# Recognition of an SRPBCC family protein by a minibinder

The target, an SRPBCC family protein from Pseudomonadota: MLNTVSKNQITIIRRCKAPRELVWRVWTDPDHVAKWWGPFGSEHTTSMVELKVGGIYYVGMRAPDGSEHPSRGVISELIPFEKIVIMGDPNALDACGAGLPPKAVVTILFEDDSPGTTVTLDAVFDSEAARIAAEDSDYLINWTATLDALDAYLAKIMEEPLESTKSQ

The starting binder, of 85 residues: FYFFGKFPLLYKLVAEGGSAAEIRREARRTLARIRRSARRRPGDRRAQRHFRRRLRFLRLFLRALRRNGGRVTPEEFAELMRRVR

Predicted complex (target, then binder):
């Protein structure tokens, strides 16, 4: 995993050992997202992915202490199998807690890196101060843990890769 | 589009039965990160309150770890998280 940090931007690059179509599906199907989203110890409550420009991307999570901290945003750009741009919810209080969450635009890129996929998470914040606040609230640590869960989930579902086990 | 996972690496070690040495090392790394962040933003009262809560959690956690012979259960971890408000 590669991380770069600049004035108002944090970029996380992760190579996934899975085909791009599968990686895209586990990011965009709410039933899949519910299985891997969130740092270790998070309990899913509800998820919604309206896969269209203007659609909601929402994953409800409960921390071990019982507090609820959903991840949510609005999709502003969508190129199937390649790109999702999500605008953070300007009213969210929970990105850093205590009214410090940075407003960010997050771009997720999915690129073939045969036999796998390179996923890029590029967060652009309103300011350098917002970027620093996110960093200081474990943005990189939380995403690292979440992407580790994604890797484990992808490995699990690839052990049953054929539709012979799936019903429509 | 963020998560709010509090101490996810430390919680993972606790939940998976990490050794006392591993747990203490991760707690020390976390302390160092929080102290560095606090030094970077000395005039930001809201951020300083946030950092103080996190430091208080770690002090309580390390005390519990010592008292319990190097073990803290996930339930105790969650209770310590609730106490730090």
């Amino acid at each position: 995993m590669l991380n770069t940090v600049s004035k108002n931007q944090i970029t996380i690059i992760r190579r996934c050992k899975a085909p791009r179509e599968l990686v895209w599906r586990v990011w965009t199907d709410p039933d899949h997202v519910a299985k891997w989203w969130g740092p270790f110890g998070s309990e899913h409550t509800t998820s919604m992915v309206e896969l269209k420009v203007g659609g909601i991307y929402y994953v409800g999570m409960r921390a071990p202490d019982g507090s609820e901290h959903p991840s949510r945003g609005v999709i502003s750009e969508l190129i199937p199998f390649e790109k999702i741009v999500i605008m953070g919810d300007p009213n969210a209080l929970d990105a850093c807690g205590a009214g410090l969450p940075p407003k960010a635009v997050v771009t997720i890129l999915f690129e073939d890196d045969s036999p796998g996929t390179t996923v890029t998470l590029d967060a652009v914040f309103d300011s350098e101060a917002a970027r620093i606040a996110a960093e200081d609230s474990d943005y990189l640590i939380n995403w690292t843990a979440t992407l580790d869960a994604l890797d484990a989930y992808l490995a699990k579902i690839m052990e049953e890769p054929l539709e012979s086990t799936k019903s429509q | 589009f963020y998560f709010f996972g509090k101490f996810p690496l430390l919680y993972k070690l606790v939940a998976e039965g990490g050794s006392a040495a591993e747990i203490r090392r991760e707690a020390r790394r976390t302390l160092a990160r929080i102290r560095r962040s606090a030094r970077r933003r000395p005039g930001d009262r809201r951020a300083q309150r946030h950092f103080r809560r996190r430091l208080r959690f770690l002090r309580l956690f390390l005390r519990a770890l010592r008292r319990n012979g190097g073990r803290v259960t996930p339930e105790e971890f969650a209770e310590l998280m609730r106490r730090v408000r």

The site included a target loop bearing P39, F40 and G41, a neighboring loop running through P64, D65 and H69, and a stretch holding the acidic E135, D136 and D138. All structures and effects on binding were computed, and are best read as plausible estimates rather than measurements. Each design was compared with the template, the best sequence up to that point.

## The acidic stretch

The first design carried R40H. Binder R40, in helix 2, had formed salt bridges with target E135 and D136 while lying near the like-charged R131. Introduced into the template, the mutation produced a predicted loss in binding. H40 made no lasting contact, probably because a short, mostly neutral histidine could not replace arginine's reach and charge.

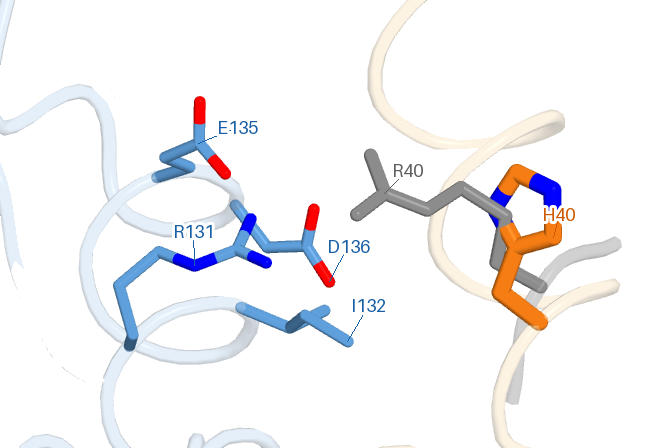
R40H beside target R131, I132, E135 and D136, with the old side chain gray, the new one orange and target residues blue. Only one of the repeated predictions is pictured each time, with dashes for its possible hydrogen bonds; the discussion ignores those that don't recur across predictions.

## The binder's N-terminus

F4Y altered a residue in helix 1 that lay against target H69 and C96. In the model the mutant looked like a wash, and it was not kept. Y4 touched the same residues, and its hydroxyl apparently found no partner.

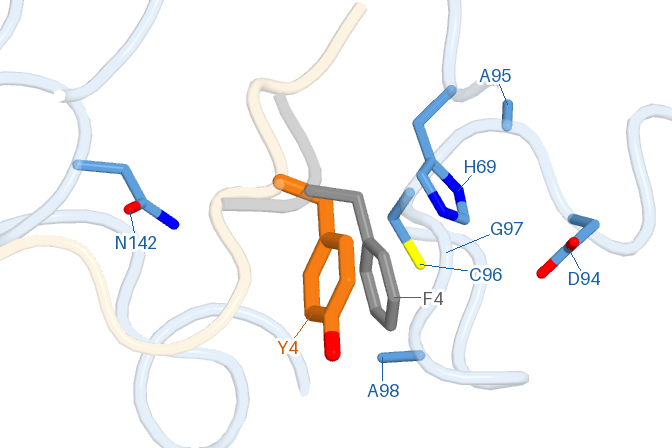
F4Y near target H69, C96 and N142.

The next design combined F1Y and P8V. Binder F1 had nestled among target W37, Y57, I86, V106 and W143, with a backbone hydrogen bond to R72, while binder P8 touched target P39. Predicted binding improved, and this design became the template.

The binder shifted on the target. Y1 merely grazed target L93, but V8 covered both P39 and F40, binder Y2 met H69, and binder F4 reached A63 and P64. Valine may have offered a better nonpolar surface or a more regular helix than proline, though neither mutation could be credited alone.

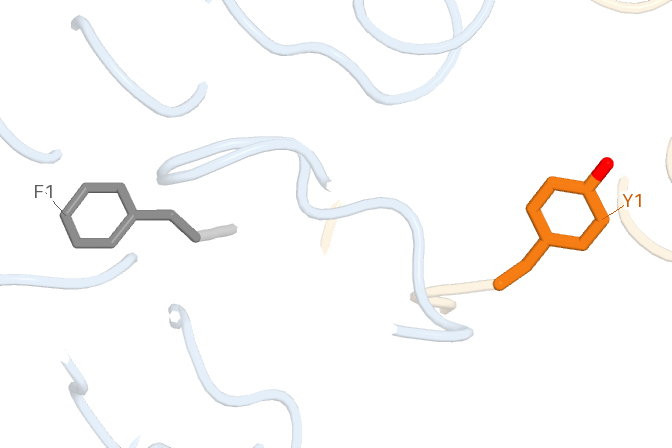
F1Y, with the old binder overlaid on the new pose and no target residue near enough to draw.

## Around target D65 and H69

R85F replaced the binder's terminal arginine, which had rested on target D65 and formed a salt bridge with it. Affinity was expected to decrease. F85 found no stable partner, and a new hydrogen bond from binder R82 to the target's P64 backbone apparently did not make up for the lost charge pair.

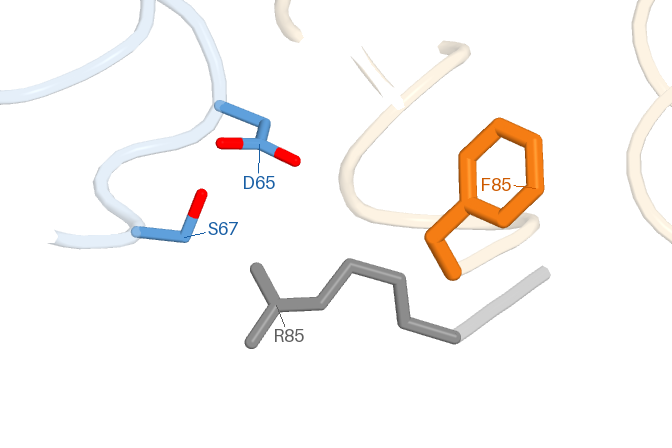
R85F beside target D65 and S67.

Y2F removed the hydroxyl from a binder ring that leaned on target H69. Per the model, it probably left recognition intact, and the template kept Y2. F2 touched target P39 and A63 as well as H69, suggesting that the ring mattered more than the hydroxyl.

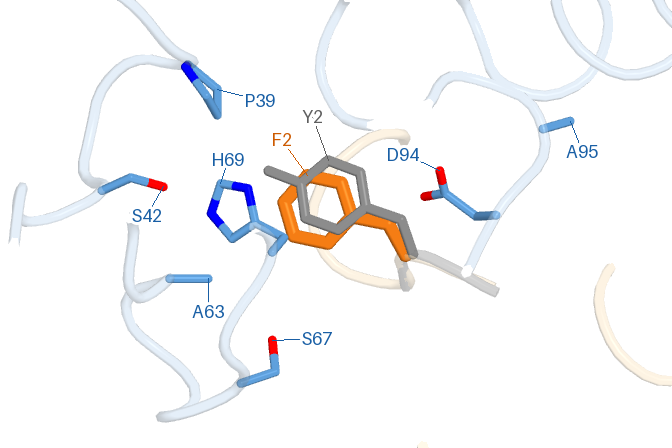
Y2F near target P39, A63 and H69.

F4L and R85N came together. Binder F4 had contacted target G41, A63 and P64, and binder R85 had paired with target D65. In the template, these mutations produced a computed loss in binding. L4 kept A63 and P64 but not G41, and N85 offered D65 a hydrogen bond in place of a salt bridge. Either the smaller side chain or the missing charge could have been responsible.

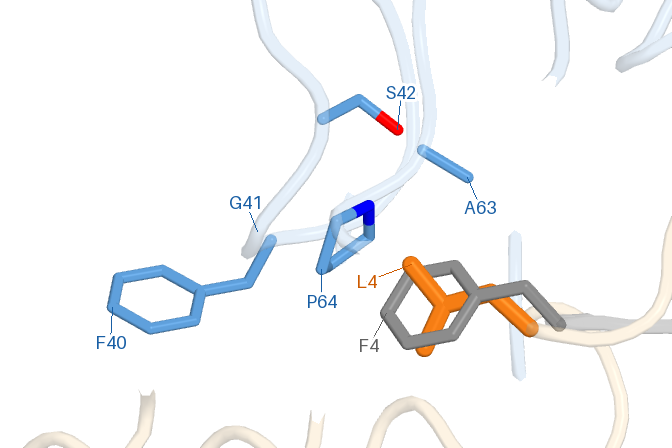
F4L near target F40, G41, A63 and P64.

## The face of target F40

One design combined Y11F, K12W and E16F. All three original residues of helix 1 had touched target F40, and Y11 also met G41 and P64. The prediction looked like a large step backward. The binder could no longer be placed reliably, so there were no contacts to identify the cause.

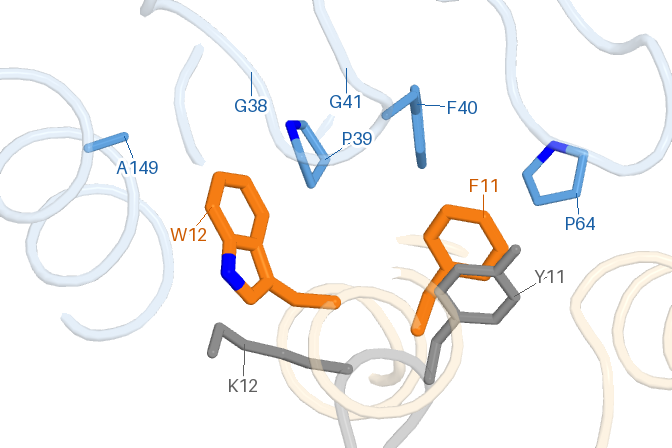
Y11F and K12W near target P39, F40, G41 and P64.

K12F then changed only the binder lysine lying against target F40. Modelled binding was severely impaired, again without a trustworthy pose. Lysine can lay its methylene groups on a ring while keeping its charge in water, and a bulky aromatic replacement may not have fitted that arrangement.

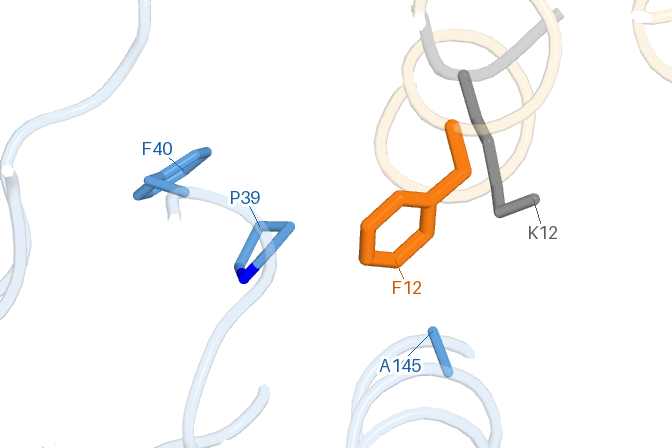
K12F near target P39, F40 and A145.

## Helices 4 and 1

M81L altered a residue in the binder's helix 4 that rested against target D65. Affinity was predicted to increase, and the mutation entered the template. L81 kept the contact, binder R85 gained a hydrogen bond to the D65 backbone, and binder S37 switched its hydrogen bond from the side chain of target D136 to its backbone. The less flexible leucine may have steadied helix 4, although its own contacts did not explain the gain.

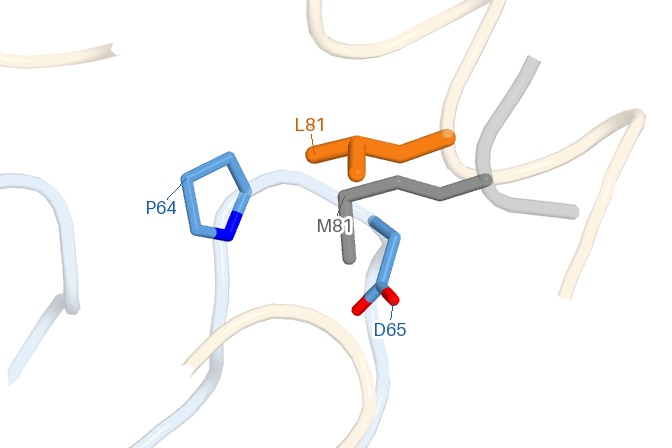
M81L beside target P64 and D65.

G5Q added a side chain where the binder's glycine had only brushed target D138 and N142. According to the model it probably enhanced recognition, and it was carried forward. Q5 hydrogen-bonded to target D94, lay against S137 and bonded through its backbone to N142. Glutamine also favors a helix more than glycine does, which may have contributed.

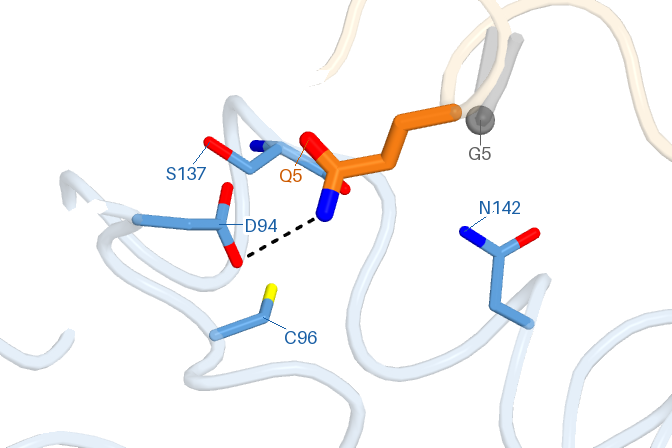
G5Q among target D94, C96, S137 and N142.

The following design combined F4Y, A15V and R83Q. Binder F4 had touched target A63 and P64, binder A15 had touched target F40, and binder R83 had no persistent partner. Together the mutations produced a predicted gain in binding, and all joined the template.

Y4 kept its packing and added a hydrogen bond to the backbone of target F40, V15 stayed on F40, and Q83 remained free. Binder Y1 gained contacts with target A134 and S137, while binder Q5 lost its bond to D94. F4Y had been neutral earlier, so the shifted pose may have given its hydroxyl a partner, but the accompanying mutations left the credit uncertain.

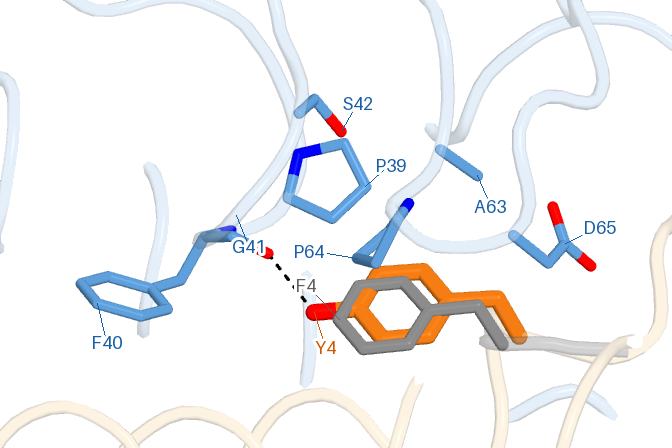
F4Y near target F40, A63 and P64.

Y1F and L81M restored two starting residues. Binder Y1 had lain against target P101, A134 and S137, and binder L81 against D65. The double mutant looked like a step backward in the model. F1 only skimmed target H69 and L93, while M81 touched P64 and D65. The loss agreed with the earlier preference for leucine, so the role of the Y1 hydroxyl remained unresolved.

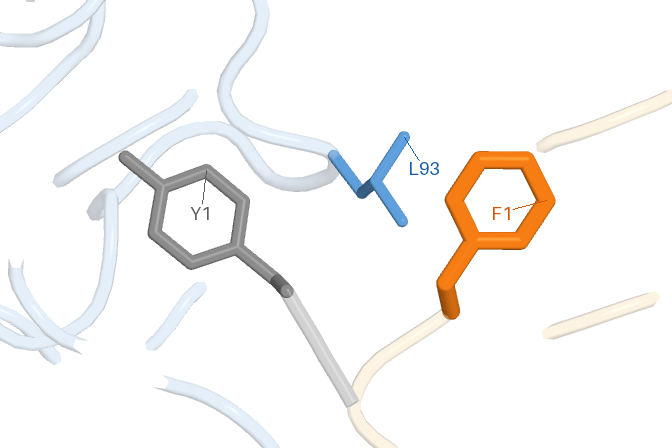
Y1F near target L93, with the old binder overlaid on the new pose.

## Along helix 1 and the loop before it

V8Y was paired with K12R. Binder V8 had covered target P39 and F40, and binder K12 had rested on F40. Computed binding was greatly impaired. Y8 extended to target N142 and A145, but R12 lost its hold on F40, and binder Y1 left A134 and S137. The larger side chains may have nudged the helix out of position, despite the wider reach of Y8.

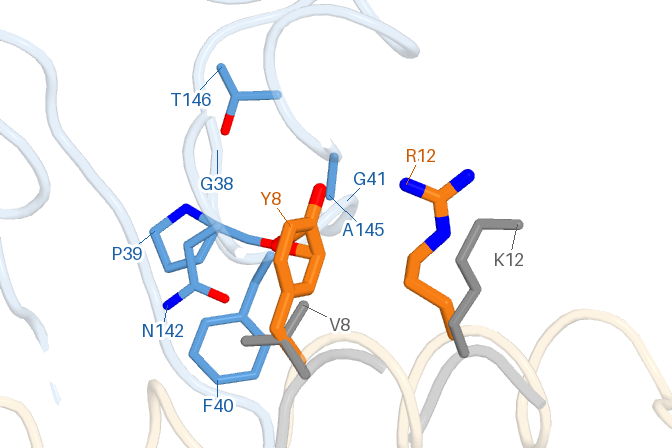
V8Y and K12R near target P39, F40, N142 and A145.

K6R exchanged one basic residue for another. Binder K6 had packed against target D138, formed a salt bridge with it and hydrogen-bonded to the D136 backbone. Affinity was expected to fall sharply. R6 kept D138 but lost the backbone bond, binder R41 lost its salt bridge to D136, and binder Y1 left A134 and S137. Lysine's compact ammonium group probably fitted where a broad guanidinium did not.

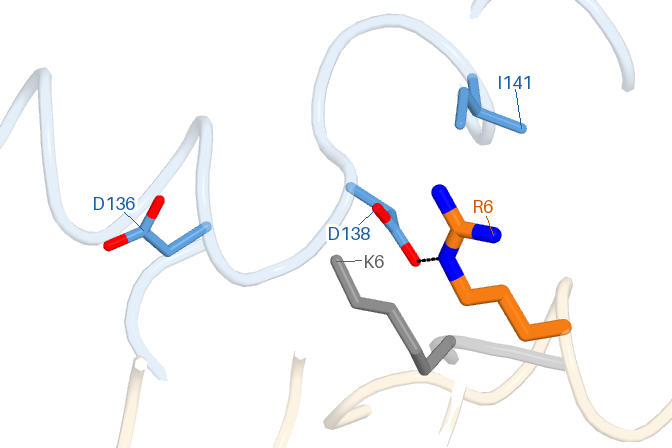
K6R beside target D136, D138 and I141.

Y2N replaced the binder ring that leaned on target H69. Per the model, it probably impaired recognition severely. N2 still touched H69 and even hydrogen-bonded to it, but binder Y1 lost A134 and S137, and binder R85 lost a hydrogen bond to target S67. Since phenylalanine had been tolerated, an aromatic ring seemed to help seat the N-terminus.

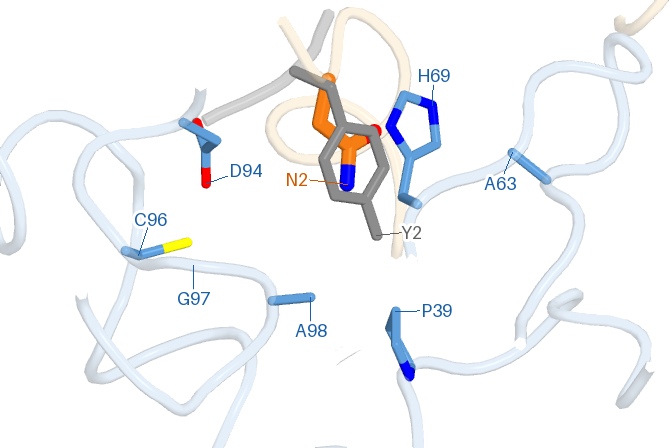
Y2N near target H69, D94 and C96.

Y2K and L81R placed positive charges at binder positions that had contacted target H69 and D65, respectively. In the template they produced a large predicted loss in binding. Both kept those contacts and added salt bridges, K2 to target D94 and R81 to D65. However, binder R85 lost its packing and salt bridge with D65, and binder Y1 left A134. R81 may simply have displaced R85, while position 2 again lacked a ring; the effects could not be separated.

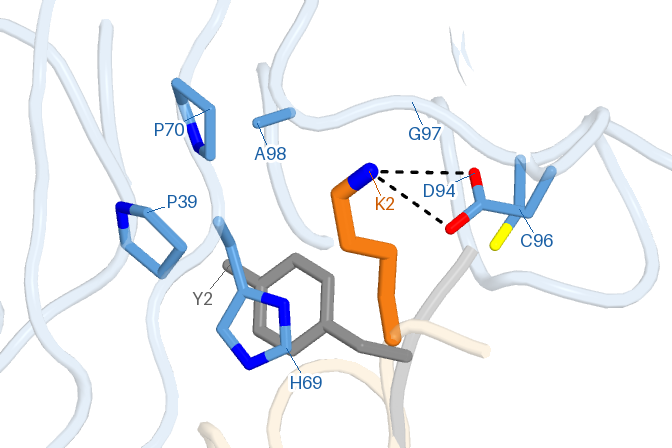
Y2K near target H69, D94 and C96.

## What the target favored

The best design carried F1Y, F4Y, G5Q, P8V, A15V, M81L and R83Q. It was predicted to bind far better than the starting binder, through a confidently modelled interface.

Its sequence: YYFYQKFVLLYKLVVEGGSAAEIRREARRTLARIRRSARRRPGDRRAQRHFRRRLRFLRLFLRALRRNGGRVTPEEFAELLRQVR

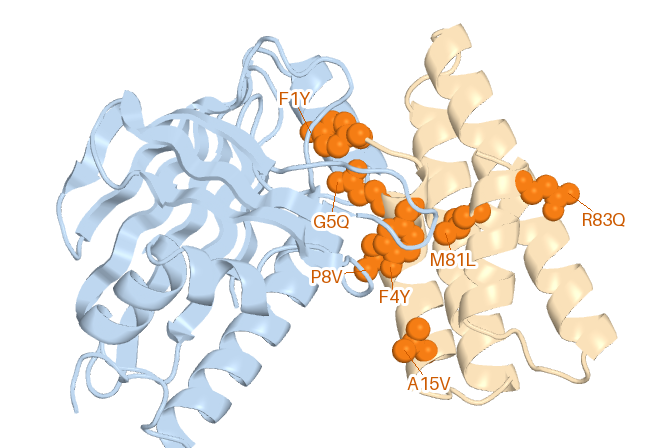
The final complex, with the target pale blue, the binder pale orange and side chains that differ from the start as orange spheres.

The predictions favored a helix 1 fitted closely around target P39, F40 and P64, using binder Y4, V8, Y11, K12 and V15. They preferred glutamine to glycine at binder position 5, and an aromatic ring at position 2 against target H69. Binder Y1 lay on target P101, A134 and S137, though its value was never isolated.

At target D136 and D138, the favored design presented basic side chains from binder K6, R33, R40 and R41, with lysine preferred at 6 and arginine at 40. At target D65, the predictions favored leucine at binder position 81 and arginine at 85.

They argued against aromatic bulk at binder position 12, removing the charge at 40 or 85, and trading the ring at 2 for a polar side chain. Even swapping lysine for arginine could be costly, and a new hydrogen bond or salt bridge was no assurance of a predicted gain when established contacts were lost with it.